# Mutating a nanobody against a DUF1492 domain-containing protein

The target was a DUF1492 domain-containing protein from Eubacteriales.

Target sequence: MSDVIGTLERARTMELEISTQVEHIERLHRIANRAQNSSAYAQEVVNKLARLERQLNDDIDRMCDAKADALRYISYLSGEERSVIEGYYILAKSWQQLSYDLYMSERRVYMLRKSGLNKLLERFGGDFPGYGGISAAAR

Starting nanobody, numbered sequentially along the chain: QVQLVESGGGLVQSGDSLRLSCTASGRTSNIKLMGWYRQAPGKRRELVADILGDRDTDYADSVKGRFTISRDNTKDTVYLQMNSLKPEDTAVYYCNADDSTNFEQYWGKGTQVTVSS

This is the structural model for those sequences.
Amino acid sequence: MSDVIGTLERARTMELEISTQVEHIERLHRIANRAQNSSAYAQEVVNKLARLERQLNDDIDRMCDAKADALRYISYLSGEERSVIEGYYILAKSWQQLSYDLYMSERRVYMLRKSGLNKLLERFGGDFPGYGGISAAAR
Amino acid sequence: QVQLVESGGGLVQSGDSLRLSCTASGRTSNIKLMGWYRQAPGKRRELVADILGDRDTDYADSVKGRFTISRDNTKDTVYLQMNSLKPEDTAVYYCNADDSTNFEQYWGKGTQVTVSS
């Protein structure tokens, strides 16, 4: 996988992981609110929250760096291709969610993603997979 | 790695039918788009038909109403039913598959279709 695709995928993966961590922390805050009558249990939850929040802060810093790297590539694109690529990799939307959000068919979203990624690979990837070739064995 | 094997080409007369098949093998779990291209002597390769998933099809204008693409999702096989063949359909027909995860394309070796008057 080229450095371009890997950079884009890292941004998406970190967004999804951080979203999961935020949901977990919010659940623990609700538990702490309900457990006001038990100081030992409340302290255990507070300690767990402190650890998770430190980890989340570190992960957010790394995610911001990963998104910045991805956006440098994505900035080469414009229009509908950029909307689809940014929505998928930066906002971590699914193909179906992009279809609904952008008022596009799933085929249109698929073709715009494919076209956008091929442009990025042509510009930045060094290899040129999928263009002009009759056999896939060259990769 | 994905390999594509075409079959079903041949020599037929104008008005006849042929059915092409293409079977993908290897790491096929991420192949969403498959289709057929053709190249006649002295011409550029052109899209004939493709299928995204199991039912989202697209066709070149020159073959609409005569050709039908279909897909057997359990076997990674696509078919091109070619009816009412014309001499202008004469070409090498190539199977194509797109790997949605790695953003790579795969091509078959091609199968010759020749339509005589």
């Amino acid at each position: 996988m080229s450095d371009v695709i890997g950079t884009l995928e890292r941004a998406r993966t970190m967004e999804l992981e951080i979203s999961t961590q935020v949901e977990h922390i919010e659940r623990l805050h609700r538990i702490a609110n309900r457990a006001q009558n038990s100081s030992a249990y409340a302290q255990e939850v507070v300690n767990k929250l402190a650890r998770l929040e430190r980890q989340l802060n570190d992960d957010i810093d790394r995610m911001c760096d990963a998104k910045a790297d991805a956006l440098r590539y994505i900035s080469y694109l414009s229009g509908e291709e950029r909307s689809v690529i940014e929505g998928y990799y930066i906002l971590a939307k699914s193909w179906q969610q992009l279809s609904y959000d952008l008022y596009m068919s799933e085929r249109r979203v698929y073709m715009l993603r494919k076209s956008g990624l091929n442009k990025l690979l042509e510009r930045f990837g060094g290899d040129f997979p999928g263009y002009g070739g009759i056999s896939a064995a060259a990769r | 790695q994905v390999q594509l094997v075409e079959s079903g080409g041949g020599l037929v007369q104008s008005g006849d039918s042929l059915r092409l098949s293409c079977t993908a093998s290897g790491r096929t779990s991420n192949i969403k788009l498959m289709g057929w291209y053709r190249q006649a002597p002295g011409k550029r390769r052109e899209l004939v038909a493709d299928i995204l998933g199991d039912r989202d099809t697209d066709y070149a204008d020159s073959v609409k109403g005569r050709f039908t693409i279909s897909r057997d999702n359990t076997k990674d096989t696509v078919y091109l039913q070619m009816n009412s063949l014309k001499p202008e359909d004469t070409a090498v027909y190539y199977c194509n598959a797109d790997d949605s995860t790695n953003f790579e394309q795969y091509w078959g070796k091609g199968t010759q279709v020749t339509v005589s008057s």

All structures and outcomes described here are unverified predictions from a structural model, not measurements.

## 1. T57N and D98T

With T57N and D98T, the nanobody was predicted to bind less avidly than the starting design, which remained the working design. Thr57, in CDR2, had only grazed the target's Arg107, whereas Asp98, in CDR3, had rested against the target's Lys114 and formed a salt bridge with it. The variant could not be placed reliably on the target. Threonine has no charge to offer a lysine, so losing the bridge was a plausible cause, although the two mutations were not separated.

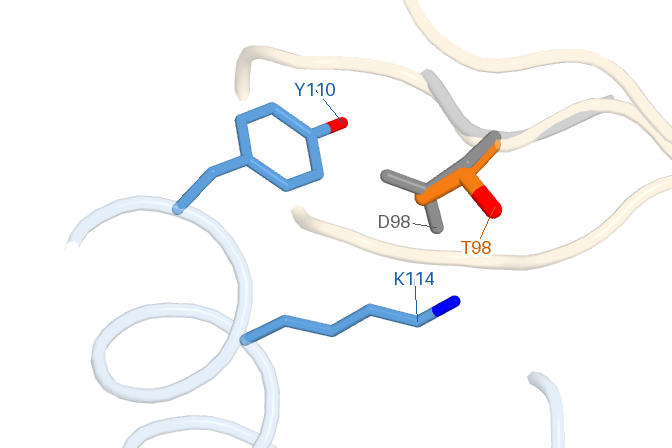
D98T near the target's Tyr110 and Lys114, with the variant laid onto the earlier pose, the old side chain in gray, the new one in orange and target residues in blue. Throughout, dashed lines are the polar contacts of just the one model drawn; the description keeps to bonds found in a majority of the models.

## 2. L33F

Consider L33F. Relative to the working design, predicted affinity was lowered sharply, and the mutation was dropped. Leu33, in CDR1, had nestled against the target's Tyr110 and Met111, while the phenylalanine variant gave no trustworthy pose. Both side chains are hydrophobic, so the difficulty was probably shape: a broad, rigid ring may not fit where a smaller branched chain did.

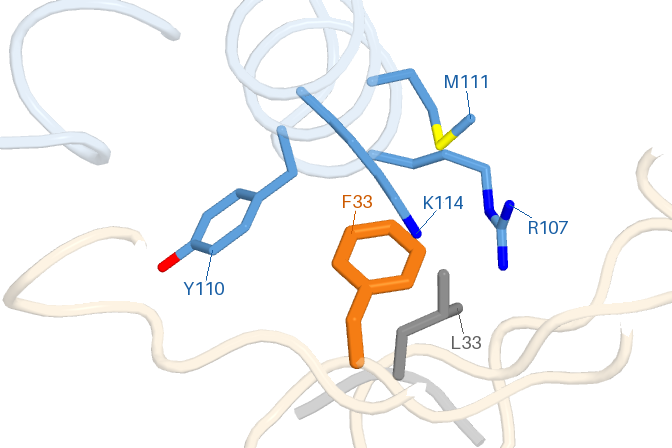
L33F beside the target's Arg107, Tyr110, Met111 and Lys114.

## 3. D58N and Q105L

Modelled binding after D58N and Q105L deteriorated, and neither was kept. Asp58 in CDR2 had lain at the fringe of the target's Arg107, and Gln105 in CDR3 at the fringe of its Lys114. The variant's position on the target was uncertain. Removing a negative charge and a polar group near basic residues may have weakened the attraction, but such faint contacts did not really explain the result.

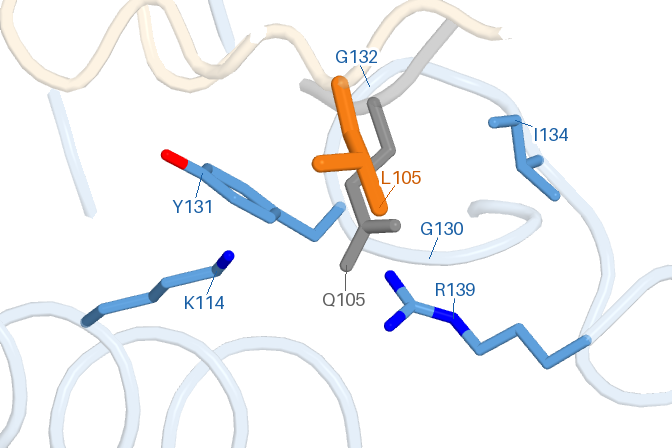
Q105L with the target's Lys114, Tyr131, Ile134 and Arg139.

## 4. D56G

With D56G in place, predicted affinity decreased steeply, so the working design stood. Asp56, in CDR2, had lain against the target's Arg107, holding it through both a salt bridge and a backbone hydrogen bond. No dependable pose emerged with glycine. Glycine removes the carboxylate and makes a loop more flexible, and either effect could have loosened the hold on the arginine.

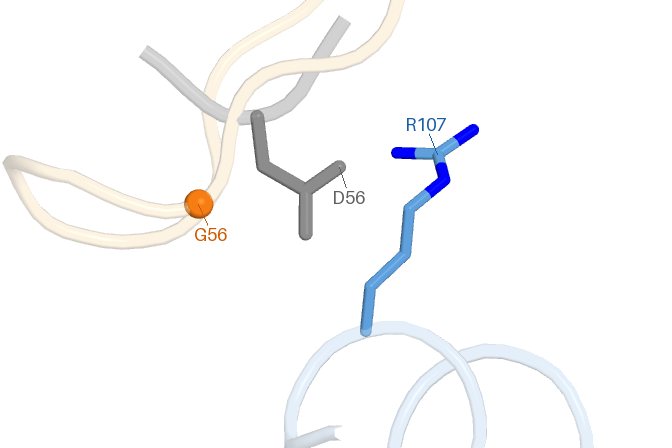
D56G next to the target's Arg107.

## 5. D98E

With D98E, the nanobody was predicted to bind far more avidly, and this variant became the working design. Like aspartate, Glu98 lay against the target's Lys114 and formed a salt bridge with it, but it also made a hydrogen bond to the target's Tyr110. Glutamate carries the same charge on a chain one carbon longer, and that reach probably let it serve both partners.

The pose shifted too. The binder's Phe103 gained contact with Tyr110 and Lys114, and its Leu52 reached the target's Trp95, while its Leu33 left Met111. Some of the benefit may have come from this resettling.

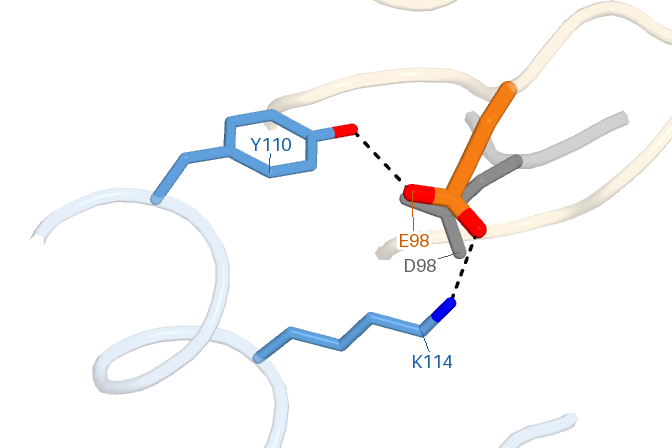
D98E with the target's Tyr110 and Lys114.

## 6. K32P and E104Q

Consider K32P together with E104Q. Predicted affinity was neither appreciably raised nor lowered, and the pair was not adopted. Lys32, in CDR1, had touched the target's Trp95, and proline touched both Trp95 and Tyr110. Position 104, in CDR3, made no lasting contact as either glutamate or glutamine. Proline's ring can sit comfortably against aromatic side chains, but the added contact brought no evident advantage.

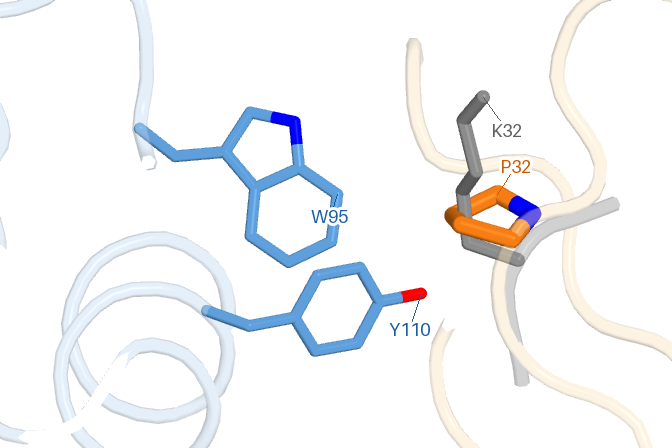
K32P beside the target's Trp95 and Tyr110.

## 7. F103Q

Modelled binding after F103Q deteriorated greatly, and phenylalanine was retained. Phe103, in CDR3, had covered the target's Tyr110, Arg113, Lys114 and Leu117. Glutamine instead lay against the target's Tyr88 and Trp95 in a shifted pose. The binder's Glu98 lost its hydrogen bond to Tyr110 and its close fit against Lys114, and Leu52 left Trp95.

New salt bridges joined the binder's Lys32 to the target's Glu106 and Glu98 to the target's Arg113, but evidently did not compensate. The stems of arginine and lysine are largely nonpolar, so with leucine and tyrosine they form a greasy surface that a polar amide probably covered poorly.

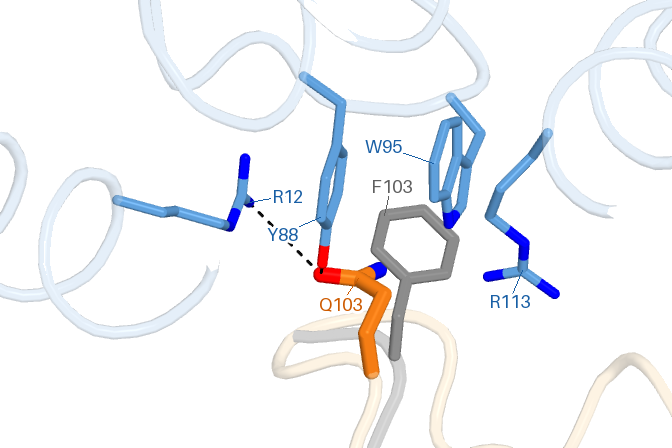
F103Q with the target's Arg12, Tyr88, Trp95 and Arg113, the old binder laid onto the new pose.

## 8. K32L

With K32L in place, predicted affinity essentially stayed put, and the working design kept its lysine. Leucine preserved the contact with the target's Trp95 and added one with Tyr110, as proline had. Since such different side chains fared alike, the positive charge at position 32 seemed dispensable, and further hydrophobic contact there seemed worth little.

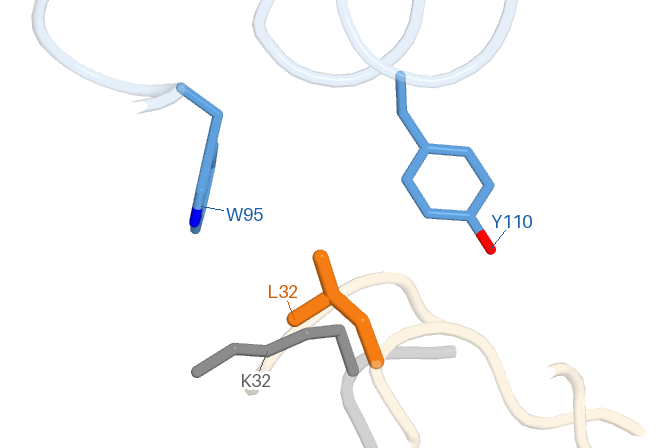
K32L against the target's Trp95 and Tyr110.

## 9. I51V

With I51V, the nanobody was expected to bind much as before, and the mutation was not carried forward. Both isoleucine and valine at this CDR2 position merely brushed the target's Arg107. Shortening a branched hydrophobic side chain by one carbon presumably mattered little so far out on the edge of the contact.

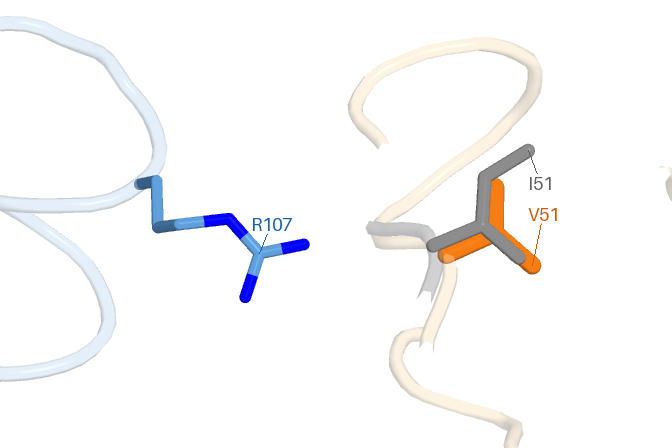
I51V near the target's Arg107.

## 10. N30R and F103I

Consider N30R together with F103I. Predicted affinity was raised, and both mutations entered the working design alongside D98E. Position 30, in CDR1, had no persistent target contact as asparagine or arginine. At position 103, isoleucine kept phenylalanine's contacts with the target's Lys114 and Leu117, gave up Tyr110 and Arg113, and reached Asn118 and Leu121. Elsewhere, the binder's Lys32 met Tyr110 and Leu33 regained Met111, while Leu52 left Trp95.

Unlike glutamine, isoleucine kept this position hydrophobic, and its branched shape may have suited the leucines further along the target helix. The contacts pointed toward F103I, but without a single mutant, a contribution from Arg30 could not be excluded.

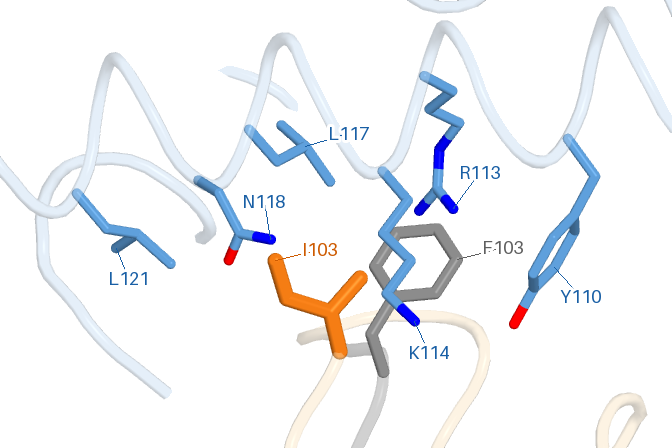
F103I among the target's Tyr110, Arg113, Lys114, Leu117, Asn118 and Leu121.

## 11. E104L

Modelled binding after E104L remained comparable, and the working design was unchanged. Glu104 had made no sustained contact, whereas leucine touched Gly130 near the target's C-terminus. Glycine offers little surface to bury, which may be why this contact added nothing noticeable.

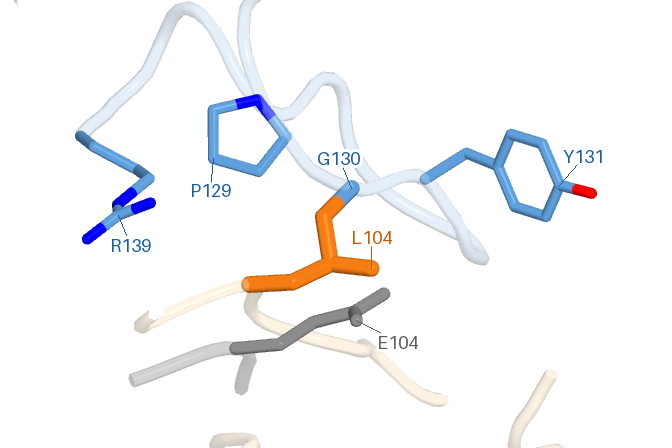
E104L near the target's Pro129, Gly130, Tyr131 and Arg139.

## 12. D56G and S100N

With D56G and S100N in place, predicted affinity decreased markedly, and both were discarded. Gly56 preserved the backbone hydrogen bond to the target's Arg107 but lost aspartate's salt bridge and packing, while the binder's Asp58 picked up a bridge to that arginine. In CDR3, Asn100 kept serine's backbone hydrogen bond to the target's Arg113 but no longer lay against Tyr110. The binder's Ile103 also lost touch with the target's Lys114 and Asn118.

D56G alone had been very damaging on the starting design, so it was the likelier culprit, and Asp58 was apparently no adequate substitute. The effect of S100N by itself remained unknown.

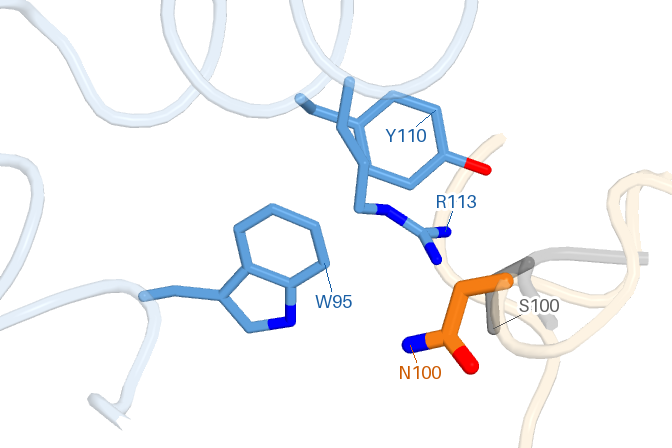
S100N with the target's Trp95, Tyr110 and Arg113.

## 13. E98V and Q105Y

With E98V and Q105Y, the nanobody was predicted to bind far less avidly, so the working design stood. Glu98 had lain against the target's Tyr110 and Lys114, with a hydrogen bond to the former and a salt bridge to the latter, while Gln105 had only skimmed Lys114. The variant found no convincing pose. Valine can make neither polar interaction, and the result echoed the earlier loss of charge with threonine. However, both variants carried a second mutation, and here the bulky tyrosine may have contributed.

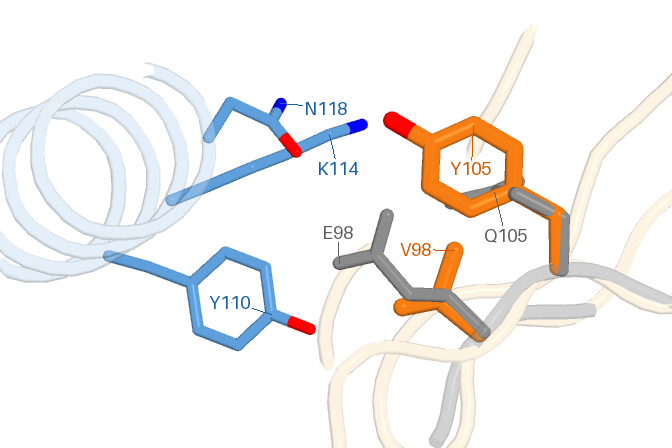
E98V and Q105Y near the target's Tyr110, Lys114 and Asn118, with the variant laid onto the earlier pose.

## 14. D50Y and L52T

Consider D50Y together with L52T. Predicted affinity was lowered substantially, and neither was kept. In CDR2, Asp50 had formed a salt bridge with the target's Arg107, and Leu52 had leaned on Arg107 and Tyr110. The variant could not be positioned with any assurance. Tyrosine replaced a charge with bulk, and threonine offered less nonpolar surface than leucine, so either could have disturbed the fit around the arginine.

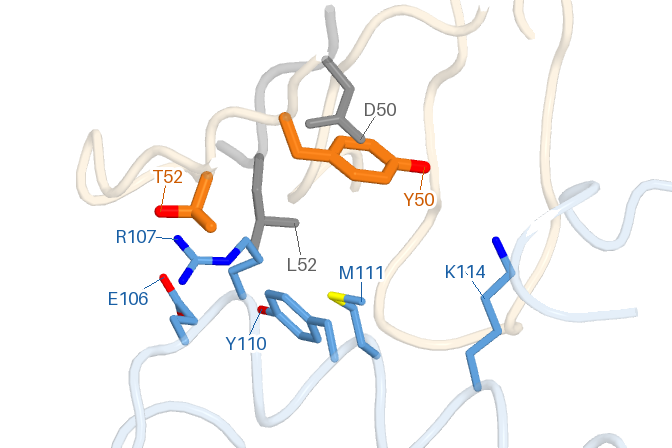
D50Y and L52T facing the target's Glu106, Arg107, Tyr110, Met111 and Lys114.

## 15. K32L and D58E

Modelled binding after K32L and D58E remained comparable, and the pair was not adopted. Lys32 had touched the target's Tyr110, and leucine added Trp95. The longer Glu58 turned aspartate's glancing contact with the target's Arg107 into a salt bridge. That arginine was already paired with the binder's Asp50 and Asp56, so another carboxylate may have had little to add.

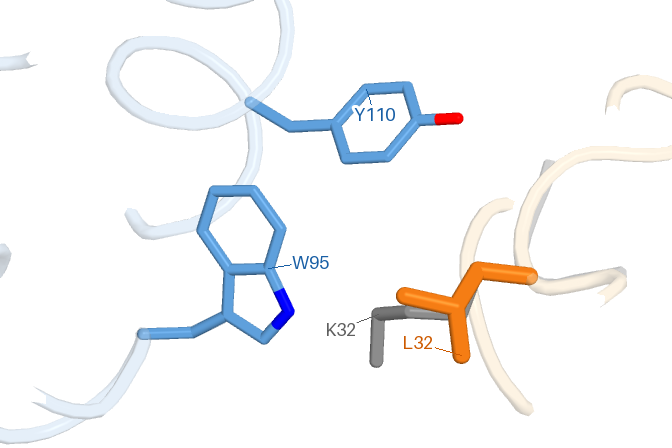
K32L alongside the target's Trp95 and Tyr110.

## The resulting design

The best design overall was variant 10, carrying N30R, D98E and F103I. It was predicted to bind far better than the starting nanobody, with moderate confidence in the modelled interface.

Final sequence: QVQLVESGGGLVQSGDSLRLSCTASGRTSRIKLMGWYRQAPGKRRELVADILGDRDTDYADSVKGRFTISRDNTKDTVYLQMNSLKPEDTAVYYCNAEDSTNIEQYWGKGTQVTVSS

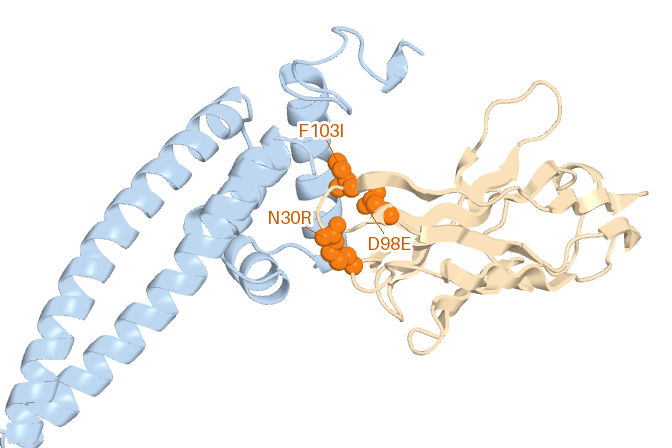
The whole final complex, with the target in pale blue, the binder in pale orange and side chains that differ from the start as orange spheres.

## What this target wants from a binder

The predictions favored a binder that paired acidic side chains with the basic residues on the target's helical stretch from Arg107 to Leu121 and covered the nonpolar surface around them. The binder's Asp50 and Asp56 held Arg107, while at position 98 glutamate outperformed aspartate, reaching both Lys114 and Tyr110.

Aliphatic side chains suited the remaining surface: Leu33 against the target's Tyr110 and Met111, Leu52 against Arg107 and Tyr110, and Ile103 against Lys114, Leu117, Asn118 and Leu121. The binder's Ser100 and Thr101 added backbone hydrogen bonds to the target's Arg113, and Thr101 and Asn102 touched its Glu9 and Ile5, respectively, although none of these three was tested alone.

The predictions most clearly disfavored phenylalanine at binder position 33, glycine at 56 and glutamine at 103. Variants that removed the charge at 50, 58 or 98 also fared worse, though always with a second mutation. Positions 32, 51 and 104 tolerated the substitutions tried, and extra contacts at the margins brought no clear predicted gain.